Target, a bacterial GCN5-related N-acetyltransferase: MIETNNLQLLPVERIHVEAFLRNKSELAAILNVVVPNSWPHFPEAFSIPADESCESNPPPTDWHSYFFIHPKNEVLVGNGGFKGSPDESGTVEIGYEIASEYWNRGFATEVVQGMIDYAFAHEEVKAVIAHTLAEKNASNRVLQKVGMKFIAEVGDPEEGKIWRWQITRDEYHPT

Starting design, an 80-residue minibinder: MRRAEVRALGREDGRYLLRLTVLDGGRPSPYAMARLSPAALEAFGLDELSPDDPRAVPISVATLRAIAERSRARFFRQRQ

The two are predicted to dock like this:
Amino acid sequence: MIETNNLQLLPVERIHVEAFLRNKSELAAILNVVVPNSWPHFPEAFSIPADESCESNPPPTDWHSYFFIHPKNEVLVGNGGFKGSPDESGTVEIGYEIASEYWNRGFATEVVQGMIDYAFAHEEVKAVIAHTLAEKNASNRVLQKVGMKFIAEVGDPEEGKIWRWQITRDEYHPT
Amino acid sequence: MRRAEVRALGREDGRYLLRLTVLDGGRPSPYAMARLSPAALEAFGLDELSPDDPRAVPISVATLRAIAERSRARFFRQRQ
Repeated sequence: MIETNNLQLLPVERIHVEAFLRNKSELAAILNVVVPNSWPHFPEAFSIPADESCESNPPPTDWHSYFFIHPKNEVLVGNGGFKGSPDESGTVEIGYEIASEYWNRGFATEVVQGMIDYAFAHEEVKAVIAHTLAEKNASNRVLQKVGMKFIAEVGDPEEGKIWRWQITRDEYHPT
Repeated sequence: MRRAEVRALGREDGRYLLRLTVLDGGRPSPYAMARLSPAALEAFGLDELSPDDPRAVPISVATLRAIAERSRARFFRQRQ
């Protein structure tokens, strides 16, 4: 679990995914929070792990998807996390969404900063990346606020072109 | 022998929202939600899916996994 000033980033587990896939009310009950009507914008973020055969137990990981919980108000404000563990170069990718009811309150910046801080607390991590649509938008500003820099425009089968953002360990400072 | 099915739930921003289900001995078990473009639907042989006809269409478990994997790759886009 990752904690930020106002939020708890709670690991997404199989029981949560199963509940969500049945309906949001079951997820809300398990998490004991209000789930906003607009959330999630990307329901495809929630899937049962690909290995349903369970031929091996995967090792424990520090690299999860998370629910973004505002514990004081008992609400879910979004979800996001790491797209797998760091690769051979020490690069890890992040993504997020904030429910539209909770936009413009600094929560996106808060969770992205929290995930970057968590990633760089792991010595093997040399860089954090993220991707956005190839257009100027609020997500670009969030990534810029946490110190990420645009480094490339890359091809995407569905969107055509997307933008890659990066912060390296040398560019990161934890204050 | 496990089988699978897919159904269209709706359309948003020119893409189809899908529900993926595994059938264990005929018992449905939720697997994933997915979002695919019309081109991706055609590539999976699912171009006849429509939110106006919500009936489940049978697919292989392999196709179900491929749809989910393709759709998961896109969830890392930032929103807000």

The site spans the target's strands around F82, E93–I98 and H131–L133, the stretch from H41 to S53, and an acidic patch at D156–E159. The binder approaches with its strands, second helix and C-terminal tail. All structures and binding effects here are model predictions, not experimental findings. Each candidate carries substitutions in the template, the best binder so far, and is compared with it.

The S37->N variant seems, in the model, to bind about as strongly as the template. Serine in this binder loop hydrogen-bonds to target E158, whereas asparagine only grazes it. That bond appears dispensable, and the template keeps serine.

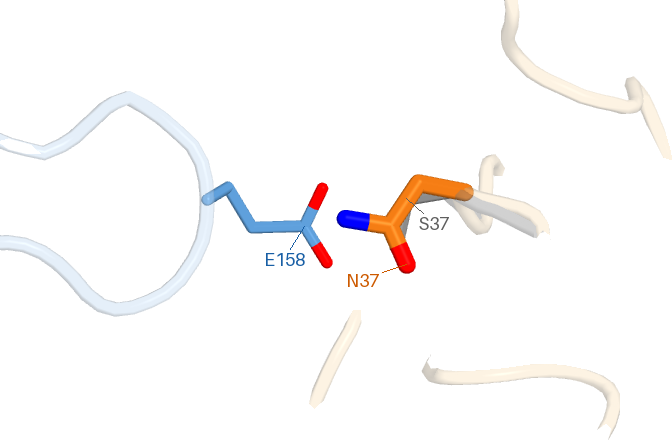
S37->N beside target E158, with the old side chain gray, the new one orange and target residues blue. Here and below, any dashes link polar atoms that lie close in one sampled model; the discussion ignores those that don't recur across predictions.

Predicted outcome of R19->Q: the complex is about as stable as before. Arginine on the binder's second strand makes marginal contact with target L21, and glutamine makes no lasting contact. Little seems to be at stake, and R19 stays.

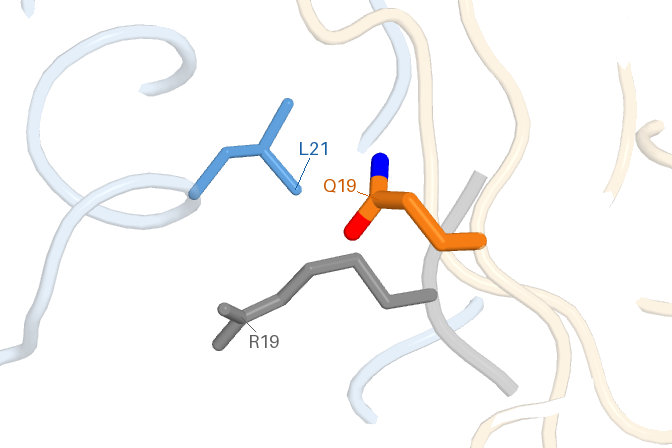
R19->Q near target L21.

With S29->R, binding rises, per model. Serine on the binder's third strand has no regular partner, but arginine reaches target E52 and forms a salt bridge. That pairing plausibly outweighs the repulsion from nearby target R14. This candidate becomes the template.

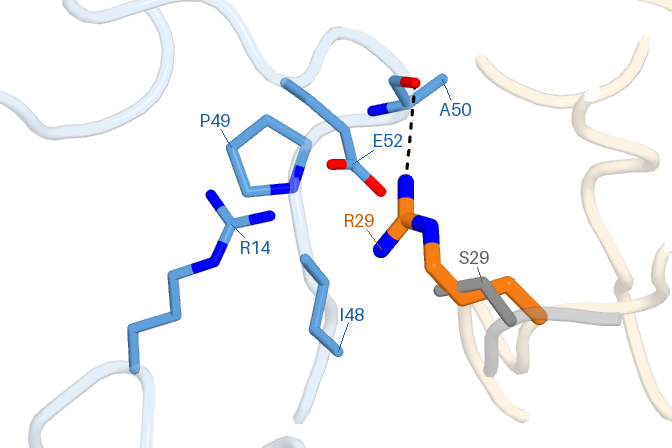
S29->R with target R14, I48, P49, A50 and E52.

The short version for Y31->I: no change predicted. Both residues on the third strand hydrogen-bond backbone to backbone with target I48 and rest against I48 and A50; only tyrosine also touches P49. The ring seems unnecessary for a pairing made through the main chain. The template is unchanged.

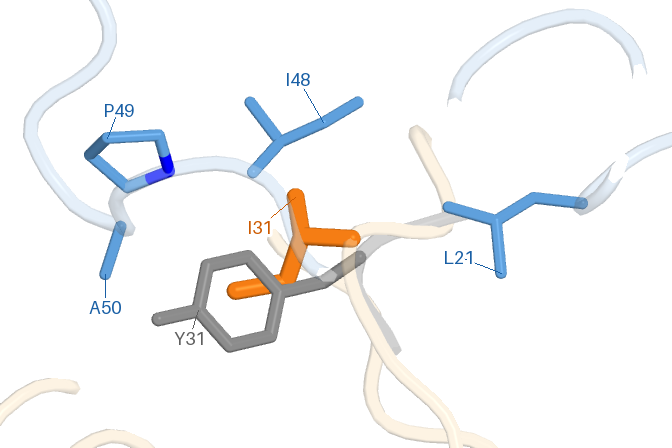
Y31->I with target L21, I48, P49 and A50.

The A32->K + F76->Y + R79->A variant is predicted to bind less strongly than the template. The lysine adds contact with target E44, while the alanine keeps target Y96 but loses G95. On the second helix, F76 had nestled against target F82, K83 and E93–G95; in a shifted pose, tyrosine lies by H131–L133 and D156 instead. Leaving that pocket may be the cost, though no substitution is isolated. None is kept.

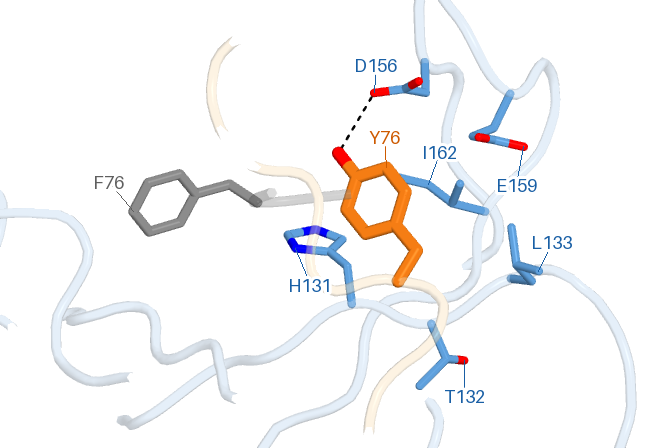
F76->Y with target H131–L133, D156, E159 and I162, the old binder laid onto the new pose.

Predicted outcome of Q78->N: a more stable complex. In the template, this tail glutamine touches target L133 and hydrogen-bonds to E159. Asparagine instead bonds to the backbone of target I94, Y96 and H131, and its own backbone bonds to S139. Glutamine made similar bonds in the starting design, so the shorter amide may simply hold this position more readily. N78 joins the template.

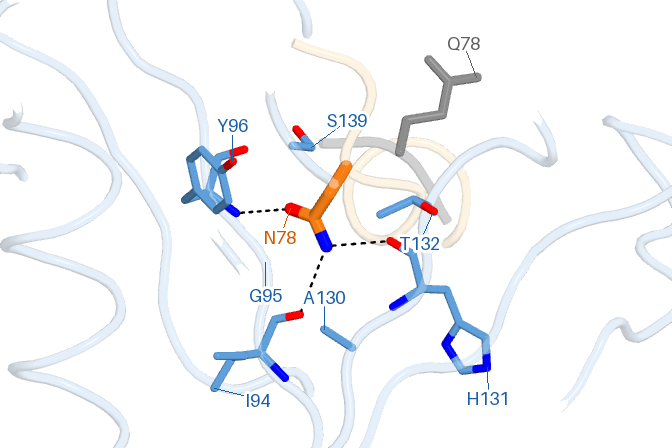
Q78->N with target I94–Y96, A130–T132 and S139.

With R72->I, modelled binding drops sharply. Arginine on the second helix donates a hydrogen bond to the backbone of target K83, which isoleucine cannot do; it leans on target A45 instead. Binder N78 also loses its bonds to target H131, suggesting that the disturbance spreads to the tail. R72 stays.

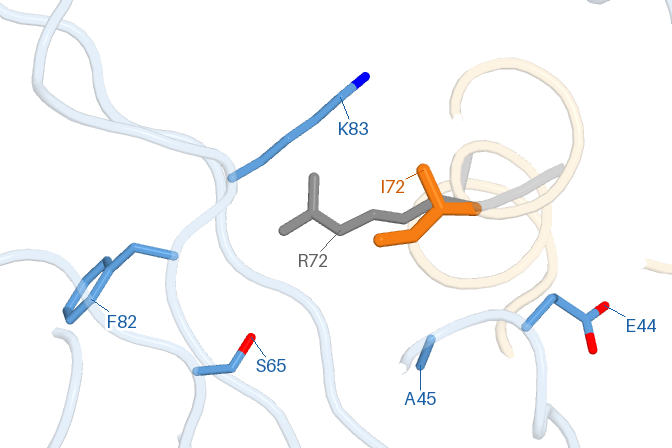
R72->I with target E44, A45, S65, F82 and K83.

The short version for S71->A: the model expects no change. Serine on the second helix brushes target E44, and alanine sits more snugly against it. The hydroxyl appears to contribute little, and the substitution is not carried forward.

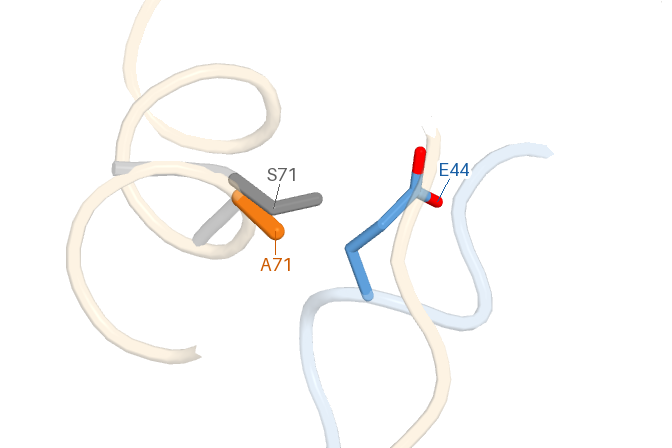
S71->A beside target E44.

The R77->Q variant is predicted to bind far less strongly than the template. Near the end of the second helix, arginine forms salt bridges with target E93 and D156 and lies against I162, despite the like charge of target K83 nearby. Neutral glutamine only skims target F42 and S139, and the pose shifts. The charge probably anchors this end of the helix, and R77 stays.

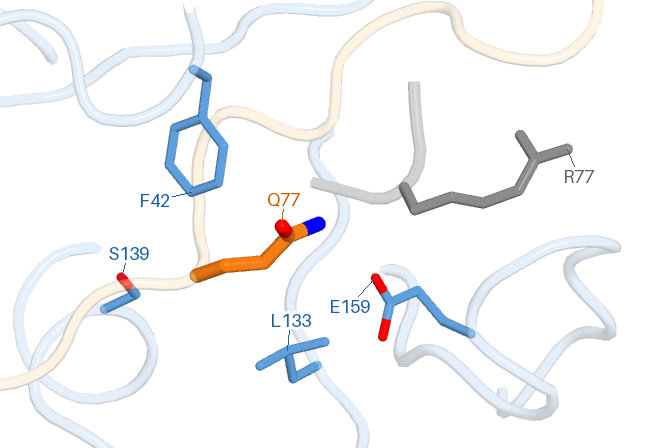
R77->Q with target F42, L133, S139 and E159, the old binder laid onto the new pose.

Predicted outcome of R15->T + R74->F + F76->Q: a severely destabilized complex, with no reliable placement of the binder. In the template, R15 pairs with target E158 and E159, R74 with E44 and E159, and F76 occupies the pocket by target F82. The candidate gives up both charge pairing and aromatic packing, and their shares of the loss cannot be separated. It is set aside.

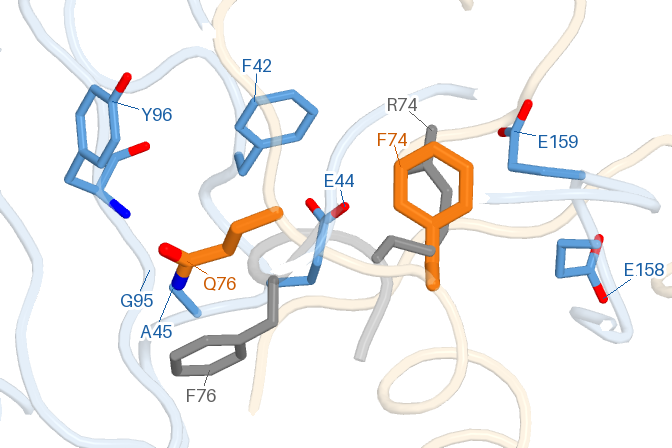
F76->Q and R74->F with target F42, E44, A45, G95, Y96, E158 and E159.

With V22->A + Y31->V + R79->H, binding rises, per model. Alanine on the second strand settles against target A50, where valine had only grazed S53. Valine at 31 preserves the pairing with target I48. Histidine in the tail keeps arginine's contacts with target F42 and L133 but gives up its salt bridge to E159. Binder R29 gains hydrogen bonds to the backbone of target P49 and A50, so smaller side chains may let the strands approach more closely. No single substitution can be credited, and all three enter the template.

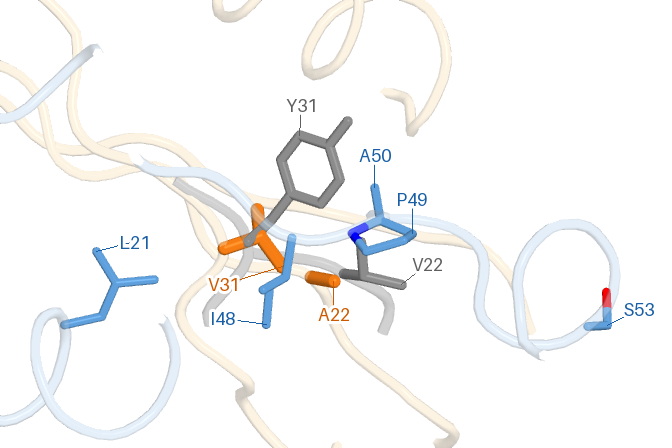
Y31->V and V22->A with target L21, I48–A50 and S53.

The short version for V61->L + S71->A + R77->K: worse binding expected. Leucine on the second helix remains peripheral, by target A50, and alanine again meets target E44. Lysine keeps the salt bridge to target D156 but trades E93 for E158, while binder R15 loses its hold on E158. That reshuffling may matter, but the contacts do not single out a cause. The template stands.

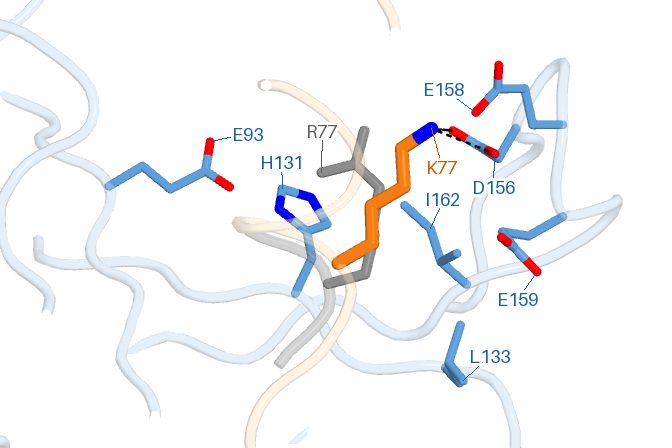
R77->K with target E93, H131, L133, D156, E158, E159 and I162.

The N78->P variant is predicted to bind much more weakly than the template. Asparagine's bonds to target Y96, H131 and S139 vanish, leaving faint contact with F42 and S139. Proline has neither a side-chain amide nor a backbone NH, and it restricts the chain, all of which probably suits this polar site poorly. N78 stays.

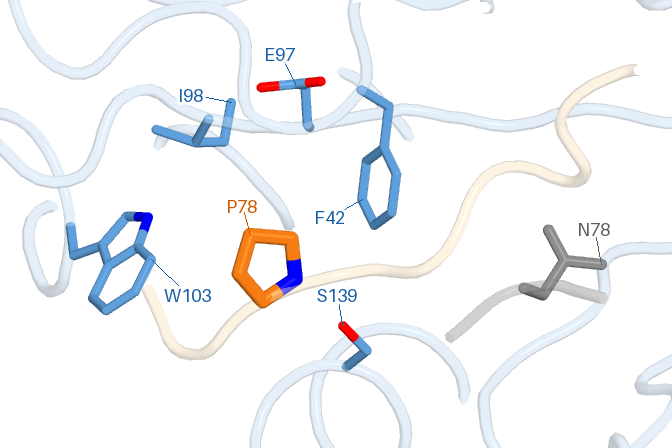
N78->P with target F42, E97, I98, W103 and S139, the old binder laid onto the new pose.

Predicted outcome of F76->Q, this time alone: a much less stable complex. The ring's close fit against target F82, K83 and E93–G95 gives way to scattered, glancing contacts, and neighboring binder F75 loses target N79 and G80. A flexible, polar side chain seems a poor substitute for the flat hydrophobic ring. F76 is retained.

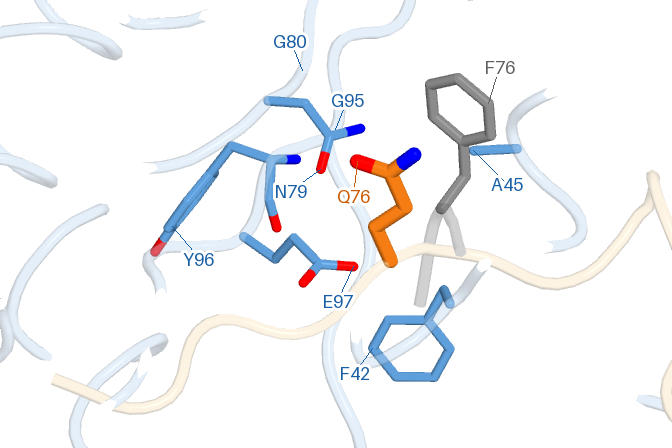
F76->Q with target F42, A45, N79, G80 and G95–E97.

With L36->A + F76->L + H79->G, modelled binding falls steeply. L36 on the third strand had only slight contact with target E158, and alanine has no stable partner. Glycine loses histidine's contacts with target F42 and L133. As the pose shifts, L76 keeps target G95 but moves toward H131 and L143. Hydrophobicity alone may not suffice at 76, although the other substitutions cloud that reading. None is adopted.

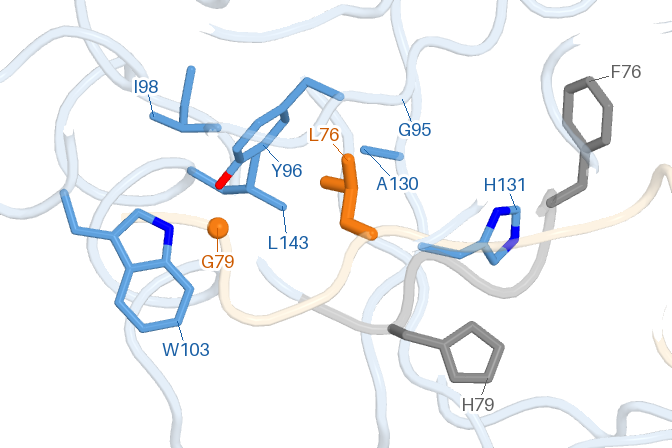
F76->L and H79->G with target G95, Y96, I98, W103, A130, H131 and L143, the old binder laid onto the new pose.

The short version for F76->D: far worse binding predicted. Aspartate forms a salt bridge with target K83 but loses the ring's packing across the pocket. An ion pair evidently does not repay that buried surface, and the template keeps phenylalanine.

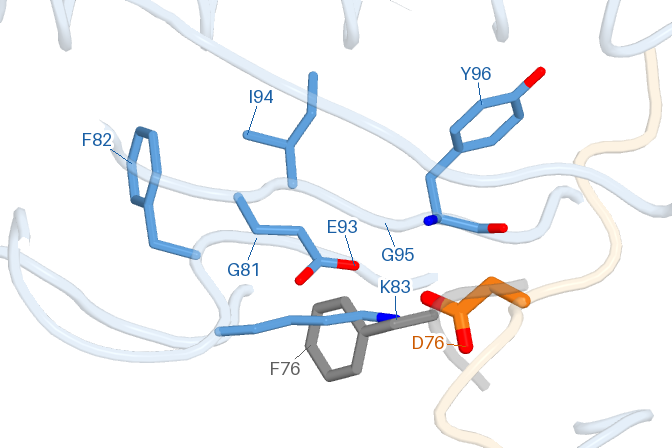
F76->D with target G81–K83 and E93–Y96.

The R77->N variant seems, in the model, to bind far less strongly than the template. The salt bridges to target E93 and D156 and the backbone bond to L133 disappear, the pose shifts, and asparagine ends up loosely beside target N137 and S139. As with glutamine, a neutral amide appears unable to replace the charge. R77 stays.

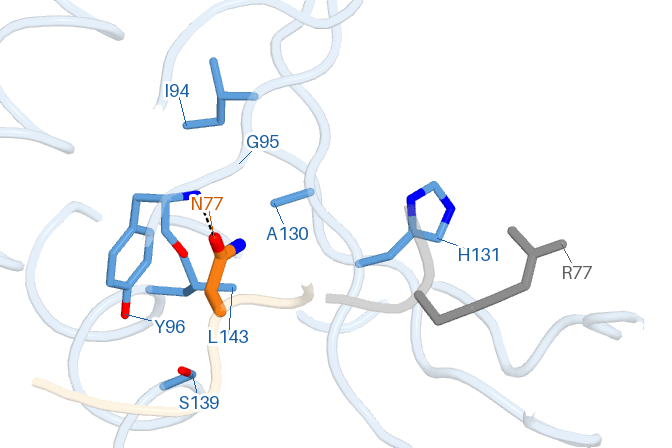
R77->N with target I94–Y96, A130, H131, S139 and L143, the old binder laid onto the new pose.

Predicted outcome of R77->K alone: essentially unchanged stability. Lysine loses target E93 but keeps the D156 salt bridge, the L133 backbone bond and contact with I162, so a long, positive side chain seems sufficient. Since S71->A was also neutral on an earlier template, their joint loss with V61->L may stem from the leucine or from the combination. The template keeps arginine.

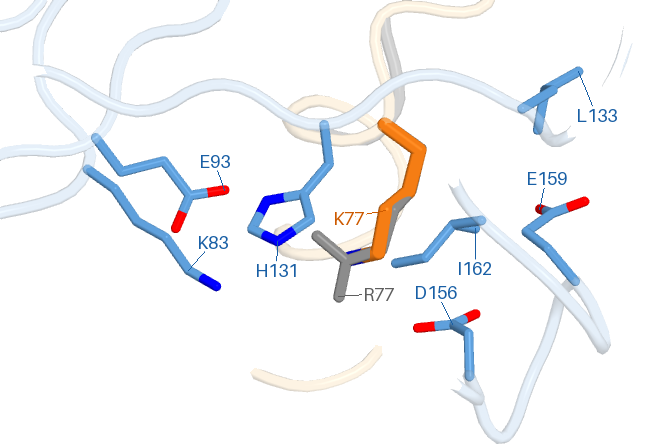
R77->K with target K83, E93, H131, L133, D156, E159 and I162.

The best design carries V22->A + S29->R + Y31->V + Q78->N + R79->H. It is predicted to bind far better than the starting design, with a confidently modelled interface.

Final design: MRRAEVRALGREDGRYLLRLTALDGGRPRPVAMARLSPAALEAFGLDELSPDDPRAVPISVATLRAIAERSRARFFRNHQ

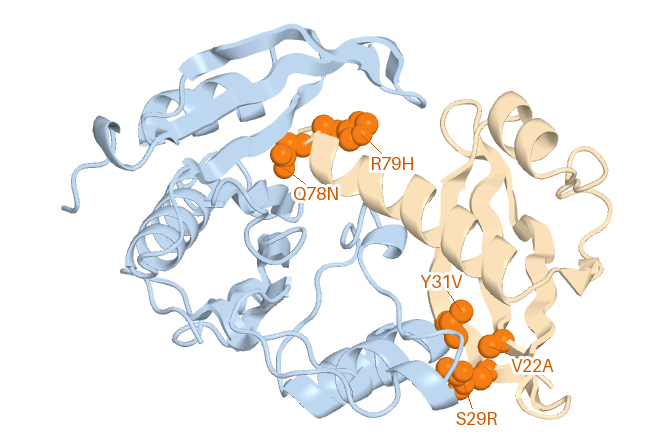
The whole final complex, with the target pale blue, the binder pale orange and side chains that differ from the start as orange spheres.

Against this target, the predictions favor an interface carried by the end of the binder's second helix and its tail. They favor phenylalanine at 76 for the pocket by target F82, arginine or lysine at 77 for target D156, asparagine at 78 for the backbone of target Y96 and H131, and arginine at 72 for the backbone of target K83. On the strands, arginine at 29 suits target E52, while position 31 pairs with target I48 through its backbone and accepts isoleucine or valine. Binder R15 and R74 also meet acidic partners, but their individual value is untested, as is that of A22 and H79. The substitutions tried at 19, 37 and 71 make little predicted difference. The predictions argue against glutamine or aspartate at 76, neutral amides at 77, proline at 78 and isoleucine at 72.